Substitutions in an antibody Fv against a VOC domain protein

The site on this VOC domain-containing protein from Actinomycetota poses a mixed chemical problem. Its strands and loops place aromatic rings and prolines beside acidic side chains, so a binder must cover nonpolar surface without leaving buried polar groups unpaired. All structures and binding effects described here are calculated, and none is measured.

Target: MKTVAEIALFTDDVAAATSFYAGLLGGTPVAEWPGGAIFAAGASKLLVHERAAAAEDGPPNEDHFAFSVADLDASCDELRAHGLSFLVEPSAFPWGRSAYLRDPDGRLVELSEESA

Starting Fv: VH: QVQLQQSGAELVRPGTSVKISCKASGYSYSYNAIGWVKQRPGHGLEWIGDILLKNGNTNYNEKFKGKATLTADTSSSTAYMQLSSLTSEDSAVYFCATIGMFIDYWGQGTTLTVSS VL: DIQMTQSSSSFSVSLGDRTTITCKASEDLYDFLAWFQQKPGNAPRLLISGASNLQTGVPSRFSGSGSGKDYTLSITSLQTEDVATYYCQQFARLLRTFGGGTKLEIK

This is the structural model for those sequences.
């Protein structure tokens, strides 16, 4: 079953965005680093991240949401069978295994594999 | 691909200052800050602070405010740490490291010896 | 400050054995914990991020587990090149803190 695991927001001012969402959500981030913060938002996470130039072989640094899946390769095969193509094929990243695609309006969407 | 090259070992007298450099090379843009870590026998690893290469913004461990000053030259991708009013307690190996969400790539370390 | 405690400073293990290293945080980390390996004369090396995410190039005999305040690094089938000091480190806060380290030695 696919669920919304994360909403990622990219910003030019991490401190200001972090303060805004801390106030809005009524709490401090569950993780912070110089270029970002993560907030708990119910069962999902809200990531605030510094905007930077995308690496040539990495995902775009664009606002997006991520769906969690139990089996990333199987999920991607099913989507390919329905005619969808991927911006970034299923790959290992420092945060885990993910794939990226565009919706019909060009919005970035991530599929992330659930941790064991 | 990311490499951090630190300046060489320093032998200095108490009461002086020293400036250690950390030059970053590589084309990954997933790392937005350079952090500094102190290692002494018996004291483990201590995080000193970090600096964003993009704009020079800093975060300091309160313990090291007044002791360490972090600067950066964004055009050369080089971070600097100046340690002032040196005492024997400042004798240590100092590492720089890339910081995104987590610490990933480390410099080779710079040994500082403060002796009378 | 989040205090990170590794209860064993050192212990000896036999080649081929399974071993575990524990790390306890003073606050919930929400899995924002990393494990580093350091050999004498070298910088630390990242082994595991996010409590359980094994980094590229790290042998599969290493694994991480745990949640909340309690985390474990496991090494199955210990090899000679695994002799090192292992540090946990939290990255839930801007003020990053490390455990005191656990040194593995061969019997």
């Amino acid at each position: 079953m696919k669920t919304v695991a994360e909403i990622a927001l990219f910003t030019d001012d991490v401190a200001a965005a972090t303060s805004f969402y801390a106030g809005l959500l009524g709490g401090t981030p569950v993780a912070e680093w110089p270029g970002g913060a993560i907030f708990a938002a119910g069962a999902s996470k809200l990531l605030v991240h510094e905007r930077a130039a995308a690496a040539e072989d990495g995902p775009p640094n664009e606002d997006h949401f991520a769906f969690s899946v139990a089996d990333l390769d199987a999920s991607c095969d099913e989507l390919r069978a329905h005619g969808l193509s991927f911006l970034v094929e299923p790959s290992a990243f420092p945060w885990g295994r993910s794939a990226y695609l565009r919706d019909p309006d060009g919005r970035l969407v991530e599929l992330s594999e659930e941790s064991a | 691909q990311v490499q951090l090259q630190q300046s060489g070992a320093e032998l200095v007298r108490p009461g002086t200052s020293v400036k250690i450099s950390c030059k970053a090379s590589g084309y990954s843009y997933s790392y937005n800050a350079i952090g500094w870590v102190k290692q002494r026998p018996g004291h483990g690893l201590e995080w000193i602070g970090d600096i964003l290469l993009k704009n020079g913004n800093t975060n300091y461990n309160e313990k090291f405010k007044g002791k360490a000053t972090l600067t950066a030259d964004t055009s050369s991708s080089t971070a600097y740490m100046q340690l002032s009013s040196l005492t024997s307690e400042d004798s240590a190996v100092y590492f720089c490291a890339t910081i995104g969400m987590f610490i990933d790539y480390w410099g080779q370390g710079t040994t500082l010896t403060v002796s009378s | 400050d989040i205090q990170m405690t590794q209860s064993s400073s050192s212990f000896s293990v036999s080649l081929g054995d399974r071993t575990t290293i524990t790390c306890k945080a003073s606050e919930d980390l929400y899995d924002f914990l990393a494990w580093f390996q350091q050999k004498p004369g070298n910088a630390p090396r990242l082994l595991i991020s996010g409590a359980s995410n094994l980094q590229t190039g790290v042998p599969s005999r290493f694994s991480g587990s745990g949640s909340g305040k309690d985390y474990t690094l496991s090494i199955t089938s210990l090899q000679t090149e695994d002799v090192a000091t292992y540090y946990c480190q939290q990255f839930a806060r801007l003020l990053r803190t490390f455990g005191g380290g656990t040194k593995l030695e061969i019997k």

Numbering is sequential along each chain, and Fv residues are labelled heavy or light. Each round is built on and compared with the parent, the best design up to that point.

Round 1. The substitution is L to I at position 94 in light CDR3. The starting Fv has no reliably modelled placement, so the leucine has no assignable contacts. Predicted binding is essentially unchanged, and the parent stays. The isoleucine lies against target E32 and W33, but moving a methyl branch apparently does too little in this background.

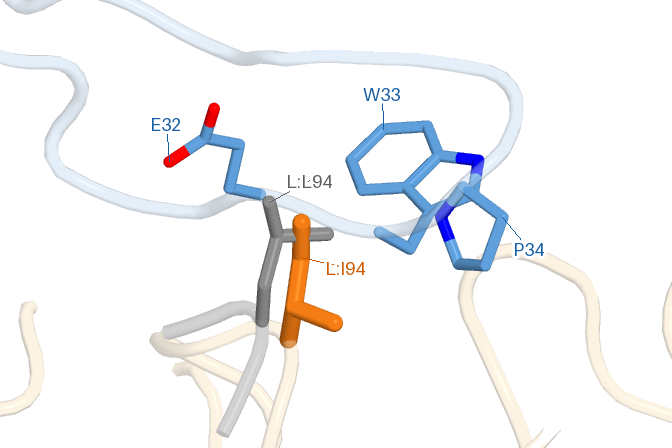
Light L to I at position 94 beside target E32, W33 and P34, with the old side chain gray, the new one orange and target residues blue. Each close-up shows one of several predicted models, with close polar atoms joined by dashes; the text follows the consensus of the predictions, so the two can differ.

Round 2. This round combines N to D at position 32 in heavy CDR1, M to L at position 101 in heavy CDR3, and Y to F at position 30 in light CDR1. None of the old residues has defined contacts. Predicted affinity stays about level, and the set is dropped. Heavy D32 hydrogen-bonds to target W33 and touches G35, heavy L101 meets target W33 and I38, and light F30 meets target V30. These contacts do not explain the lack of gain.

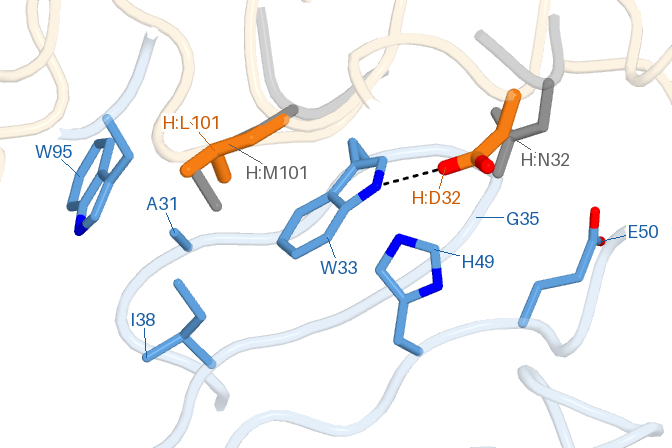
Heavy N to D at position 32 and M to L at position 101, with target residues including W33, G35 and I38.

Round 3. Two of those still unplaced residues change differently: M to Q at heavy position 101 and Y to L at light position 30. The variant is a better predicted binder and becomes the parent. Heavy Q101 rests on target W33, and light L30 on target V30. Leucine plausibly suits the aliphatic valine, while glutamine can lie along an indole and keep a polar tip. Neither can be credited separately.

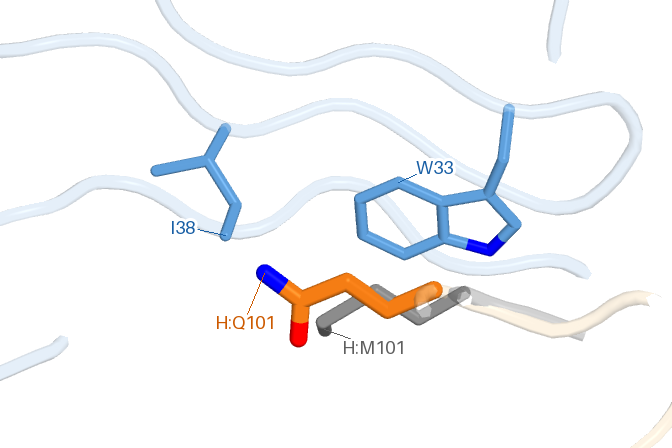
Heavy M to Q at position 101, with target W33 and I38.

Round 4. The glutamine resting on target W33 is replaced, Q to L at heavy position 101. Predicted binding is sharply reduced, and the parent is kept. The Fv can no longer be placed with confidence. This suggests that the position needs glutamine's unbranched reach or its amide more than added hydrophobicity.

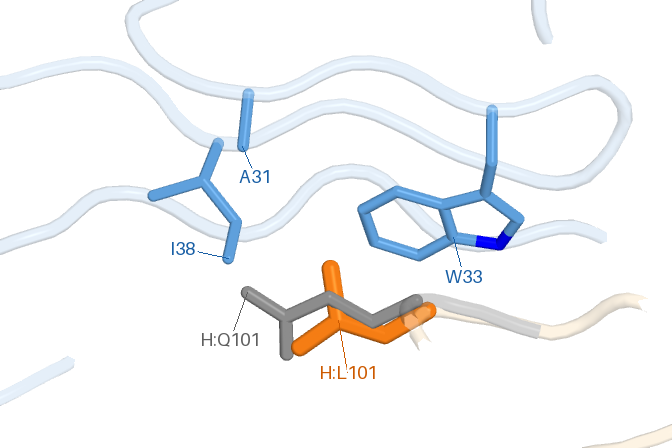
Heavy Q to L at position 101, with target A31, W33 and I38.

Round 5. The light chain takes F to W at position 32 in CDR1 and R to N at position 93 in CDR3. The phenylalanine covers target V30 and A31, while the arginine only grazes target E32. The pair is predicted to impair binding severely and is discarded. No dependable binding mode remains. The larger ring may crowd the strand, or the lost positive charge may matter near the glutamate.

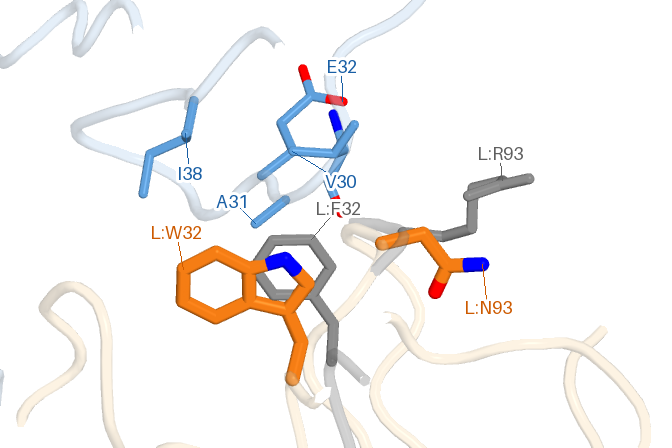
Light F to W at position 32 and R to N at position 93, with target V30, A31, E32 and I38.

Round 6. Q to L at heavy position 101 is paired with L to I at light position 94. In the parent, the glutamine contacts target W33, and the leucine spans target E32, W33 and P34. The variant is a far poorer predicted binder and is not retained. Its placement is uncertain. The heavy substitution does similar harm alone in round 4, so little can be inferred about the isoleucine except that it offers no rescue.

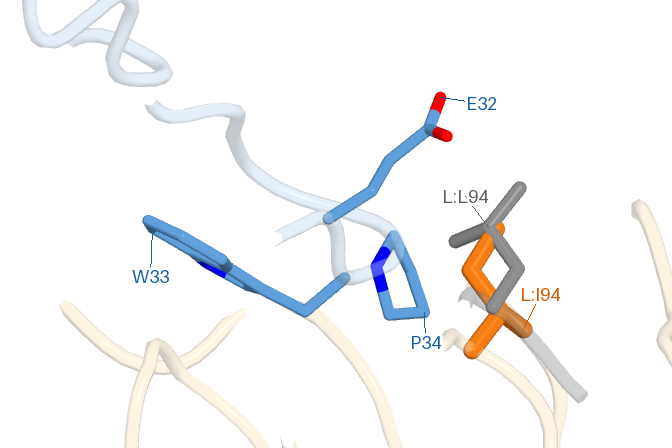
Light L to I at position 94, with target E32, W33 and P34.

Round 7. The substitutions are G to L at position 100 in heavy CDR3 and F to I at light position 32. The glycine just reaches target W33, and the phenylalanine lies over target V30 and A31. Predicted affinity decreases, so the parent stands. The model gives no trustworthy interface. There may be no room for a side chain at the glycine, or isoleucine may cover the strand less well than a flat ring.

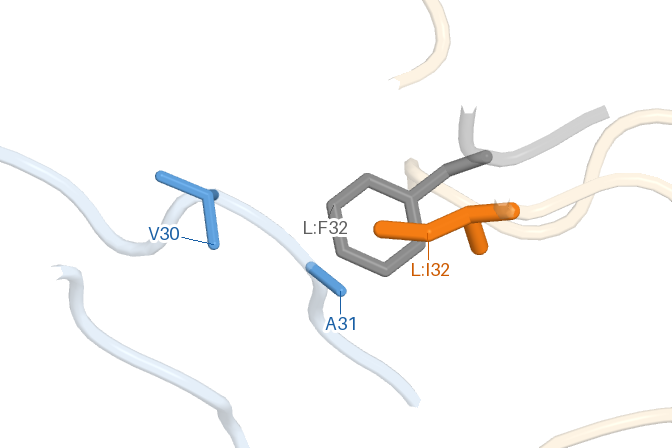
Light F to I at position 32, with target V30 and A31.

Round 8. In heavy CDR2, L to K at position 52 replaces a side chain in marginal contact with target P34, G35 and E50. Predicted binding is improved, and the lysine is carried forward. It forms a salt bridge with target E50, lies against P34 and hydrogen-bonds to that proline's backbone. The likely advantage is that its methylenes supply nonpolar contact while its amine serves acceptors that leucine cannot.

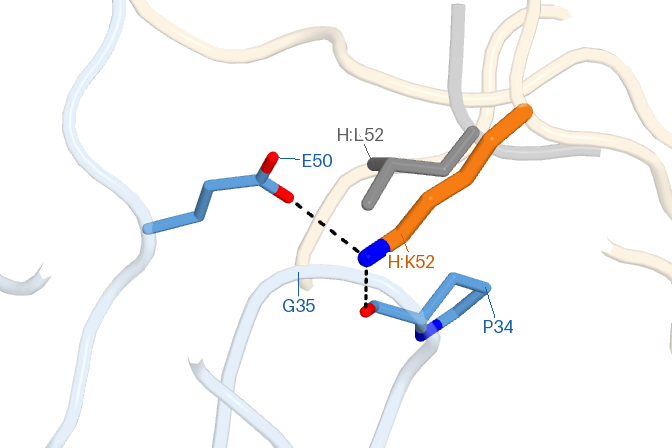
Heavy L to K at position 52, with target P34, G35 and E50.

Round 9. R to Y at light position 93 is tested alone, at a residue that only brushes target E32. The variant is far inferior by the score, and the arginine stays. The modelled complex becomes unreliable, which so faint a contact does not explain. Arginine may provide longer-range attraction to the acidic surface or support its own loop, and either would also fit round 5.

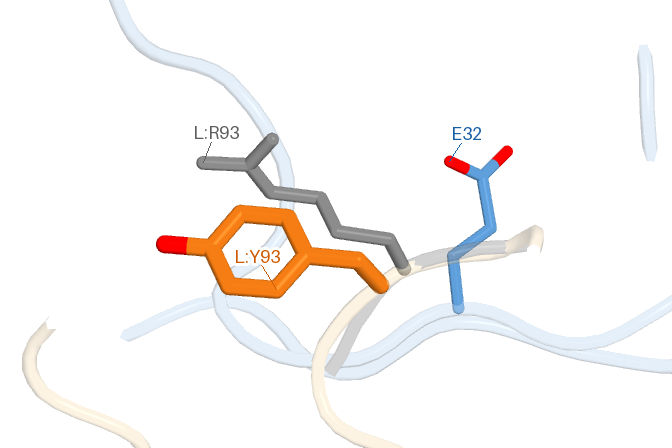
Light R to Y at position 93, with target E32.

Round 10. G to N at heavy position 100 joins F to I at light position 32 and R to Y at light position 93. The glycine and arginine lightly touch target W33 and E32, respectively, and the phenylalanine now contacts target V30, A31 and I38. Predicted affinity decreases steeply, and all three are set aside. No credible placement is found. The tyrosine alone could account for this, so the other two cannot be judged here.

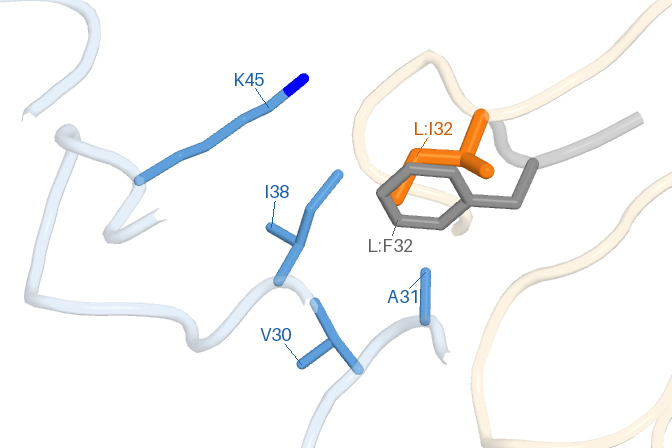
Light F to I at position 32, with target V30, A31, I38 and K45.

Round 11. I to V at position 99 in heavy CDR3 accompanies L to I at light position 94. The heavy isoleucine contacts target P34, and the light leucine contacts target E32, W33 and P34. Together they are predicted to improve binding, and both enter the parent. Heavy V99 retains its proline contact. Light I94 leaves target P34, stays on E32 and W33, and adds a main-chain hydrogen bond with E32, while light N53 gains contact with target W95. A beta-branched residue may favor the extended backbone suited to strand pairing, although the valine's share is unknown.

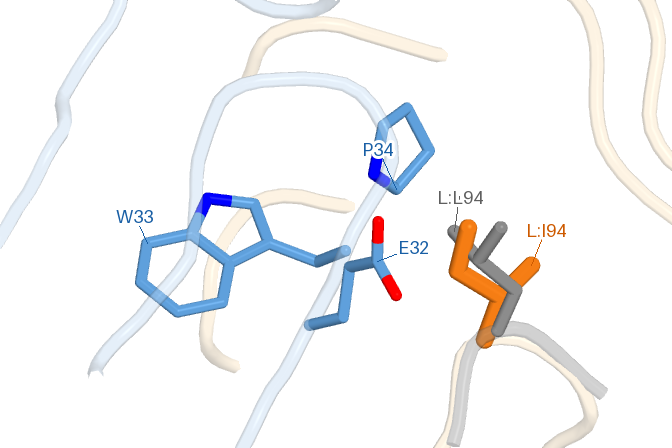
Light L to I at position 94, with target E32, W33 and P34.

Round 12. The substitutions are N to D at heavy position 32, D to V at position 104 in heavy CDR3, and F to A at position 91 in light CDR3. The asparagine skims target G35 and E50, the aspartate has no persistent partner, and the phenylalanine skims target A31 and E32. Predicted affinity increases, making this the new parent. Heavy D32 hydrogen-bonds to target W33 and sits against G35, heavy V104 reaches target P94, and light A91 remains peripheral. Heavy Y29 gains target F93, while heavy F102 and light N53 lose target W95, and light Q55 loses its hydrogen bond to the target P94 backbone. A carboxylate suits the indole NH, and removing the charge at heavy position 104 may ease approach to an acidic surface, but no single cause is isolated.

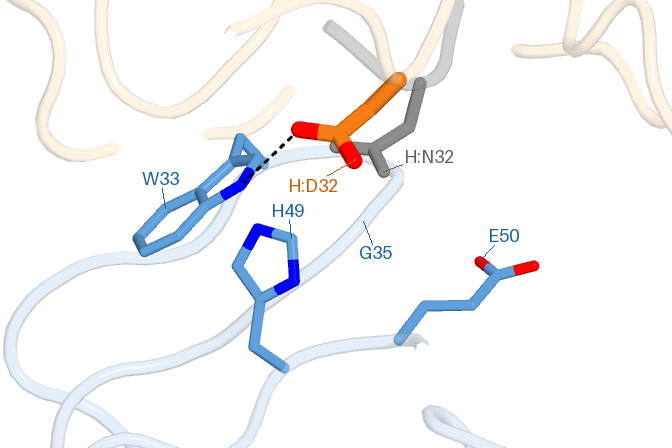
Heavy N to D at position 32, with target W33, G35, H49 and E50.

Round 13. Q to L at heavy position 101 is applied to this parent, whose glutamine still lies on target W33. The result is a poorer predicted binder, and glutamine is kept. This time the complex remains defined, with leucine also touching the tryptophan. As in round 4, shape or polarity seems to matter beyond contact alone.

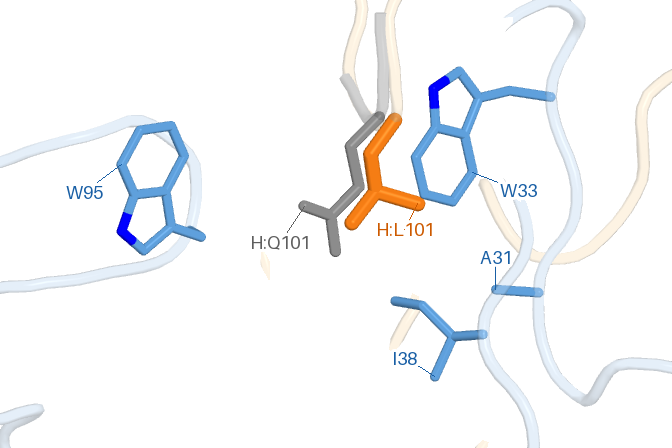
Heavy Q to L at position 101, with target A31, W33, I38 and W95.

Round 14. In heavy CDR1, Y to M at position 31 alters a residue with no lasting target contact. The variant is superior by the score and replaces the parent. Methionine has no steady partner either, but heavy S28 gains a hydrogen bond to target D57, and heavy D32 gains one to target H49 along with packing against W33. Heavy V99 and V104 lose target P34 and P94, respectively. The effect is probably indirect, with a slimmer, flexible side chain letting CDR1 settle against the target.

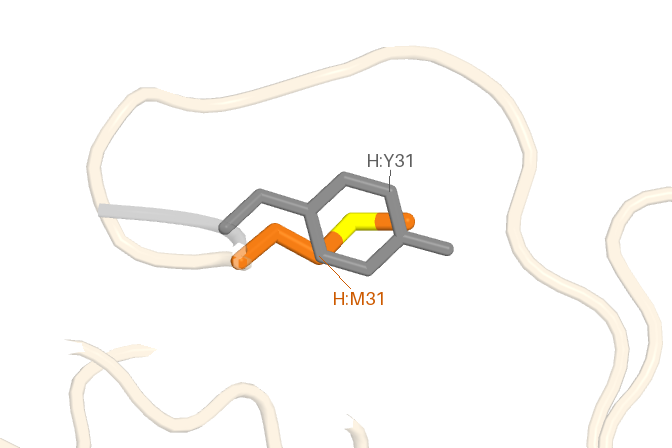
Heavy Y to M at position 31, with no target residue near enough to be drawn.

Round 15. F to Y at position 102 in heavy CDR3 adds a hydroxyl to a ring that lies on target P94. Predicted binding is about the same, and phenylalanine is retained. Tyrosine preserves the proline contact, while heavy Y29 loses target G58. The ring appears to do the work, since the hydroxyl gains no hydrogen bond to the target.

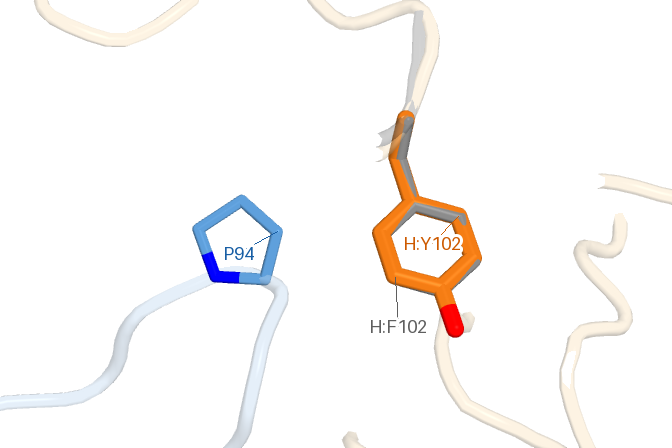
Heavy F to Y at position 102, with target P94.

Round 16. This round combines Y to H at heavy position 29, K to W at heavy position 52, and S to L at light framework position 49. The tyrosine contacts target D57, G58, F93, P94 and W95, with a backbone hydrogen bond to D57. The lysine engages target P34 and E50, and the serine touches target P94 and hydrogen-bonds to its backbone. Predicted binding is greatly reduced, and the parent is kept. Heavy H29 holds no stable contact. Heavy W52 lies on target P34, G35 and E50, and light L49 on target P94, but neither keeps the polar bonds. Heavy S28 and D32 also lose their round 14 gains. Nonpolar contact seems a poor exchange for these interactions, though the loss cannot be divided among the three.

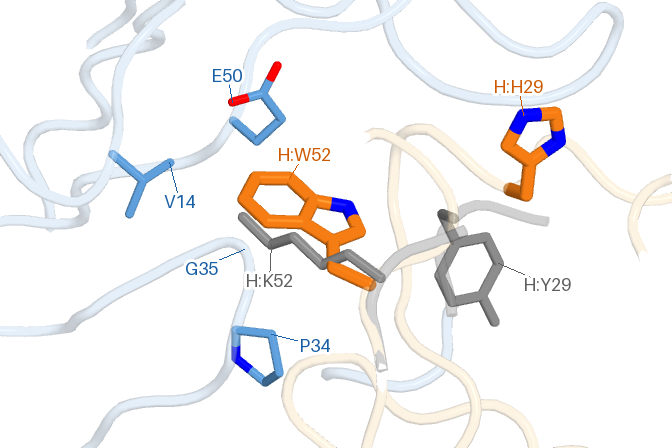
Heavy Y to H at position 29 and K to W at position 52, with the old binder overlaid on the new pose and target V14, P34, G35 and E50 shown.

The best design is that of round 14, a far better predicted binder than the start, with a confidently modelled interface. It carries heavy M31, D32, K52, V99, Q101 and V104, and light L30, A91 and I94.

Its sequence: VH: QVQLQQSGAELVRPGTSVKISCKASGYSYSMDAIGWVKQRPGHGLEWIGDIKLKNGNTNYNEKFKGKATLTADTSSSTAYMQLSSLTSEDSAVYFCATVGQFIVYWGQGTTLTVSS VL: DIQMTQSSSSFSVSLGDRTTITCKASEDLLDFLAWFQQKPGNAPRLLISGASNLQTGVPSRFSGSGSGKDYTLSITSLQTEDVATYYCQQAARILRTFGGGTKLEIK

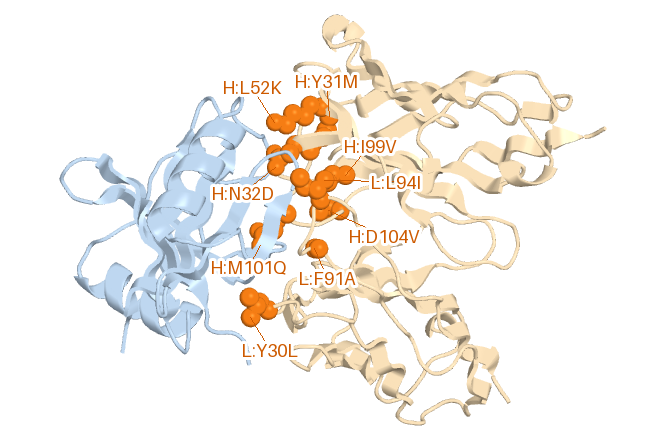
The whole final complex, with the target pale blue, the binder pale orange and side chains that differ from the start as orange spheres.

The predictions favor nonpolar coverage of this target combined with well-placed polar partners. Along the target strand from V30 to W33, the model places aliphatic light L30 and aromatic light F32, with main-chain pairing from light A92 and I94 to target E32. Target W33 is met by the glutamine at heavy position 101 and the carboxylate of heavy D32, which also bonds to target H49. Target E50 favors positive charge, supplied by heavy K52 and K54. The target loop from F93 to W95 takes the rings of heavy Y29 and F102, with small polar light S49 and N53 bonding to its backbone, while heavy S28 and Y29 hold target D57. Only some of these roles are tested individually.

Two residues with little direct contact also matter, as the predictions prefer methionine to tyrosine at heavy position 31 and arginine to tyrosine at light position 93. They argue against leucine at heavy position 101. On weaker evidence from combined substitutions, they also discourage replacing heavy Y29, heavy G100 or light F32, or trading the polar groups of heavy K52 and light S49 for hydrophobic bulk.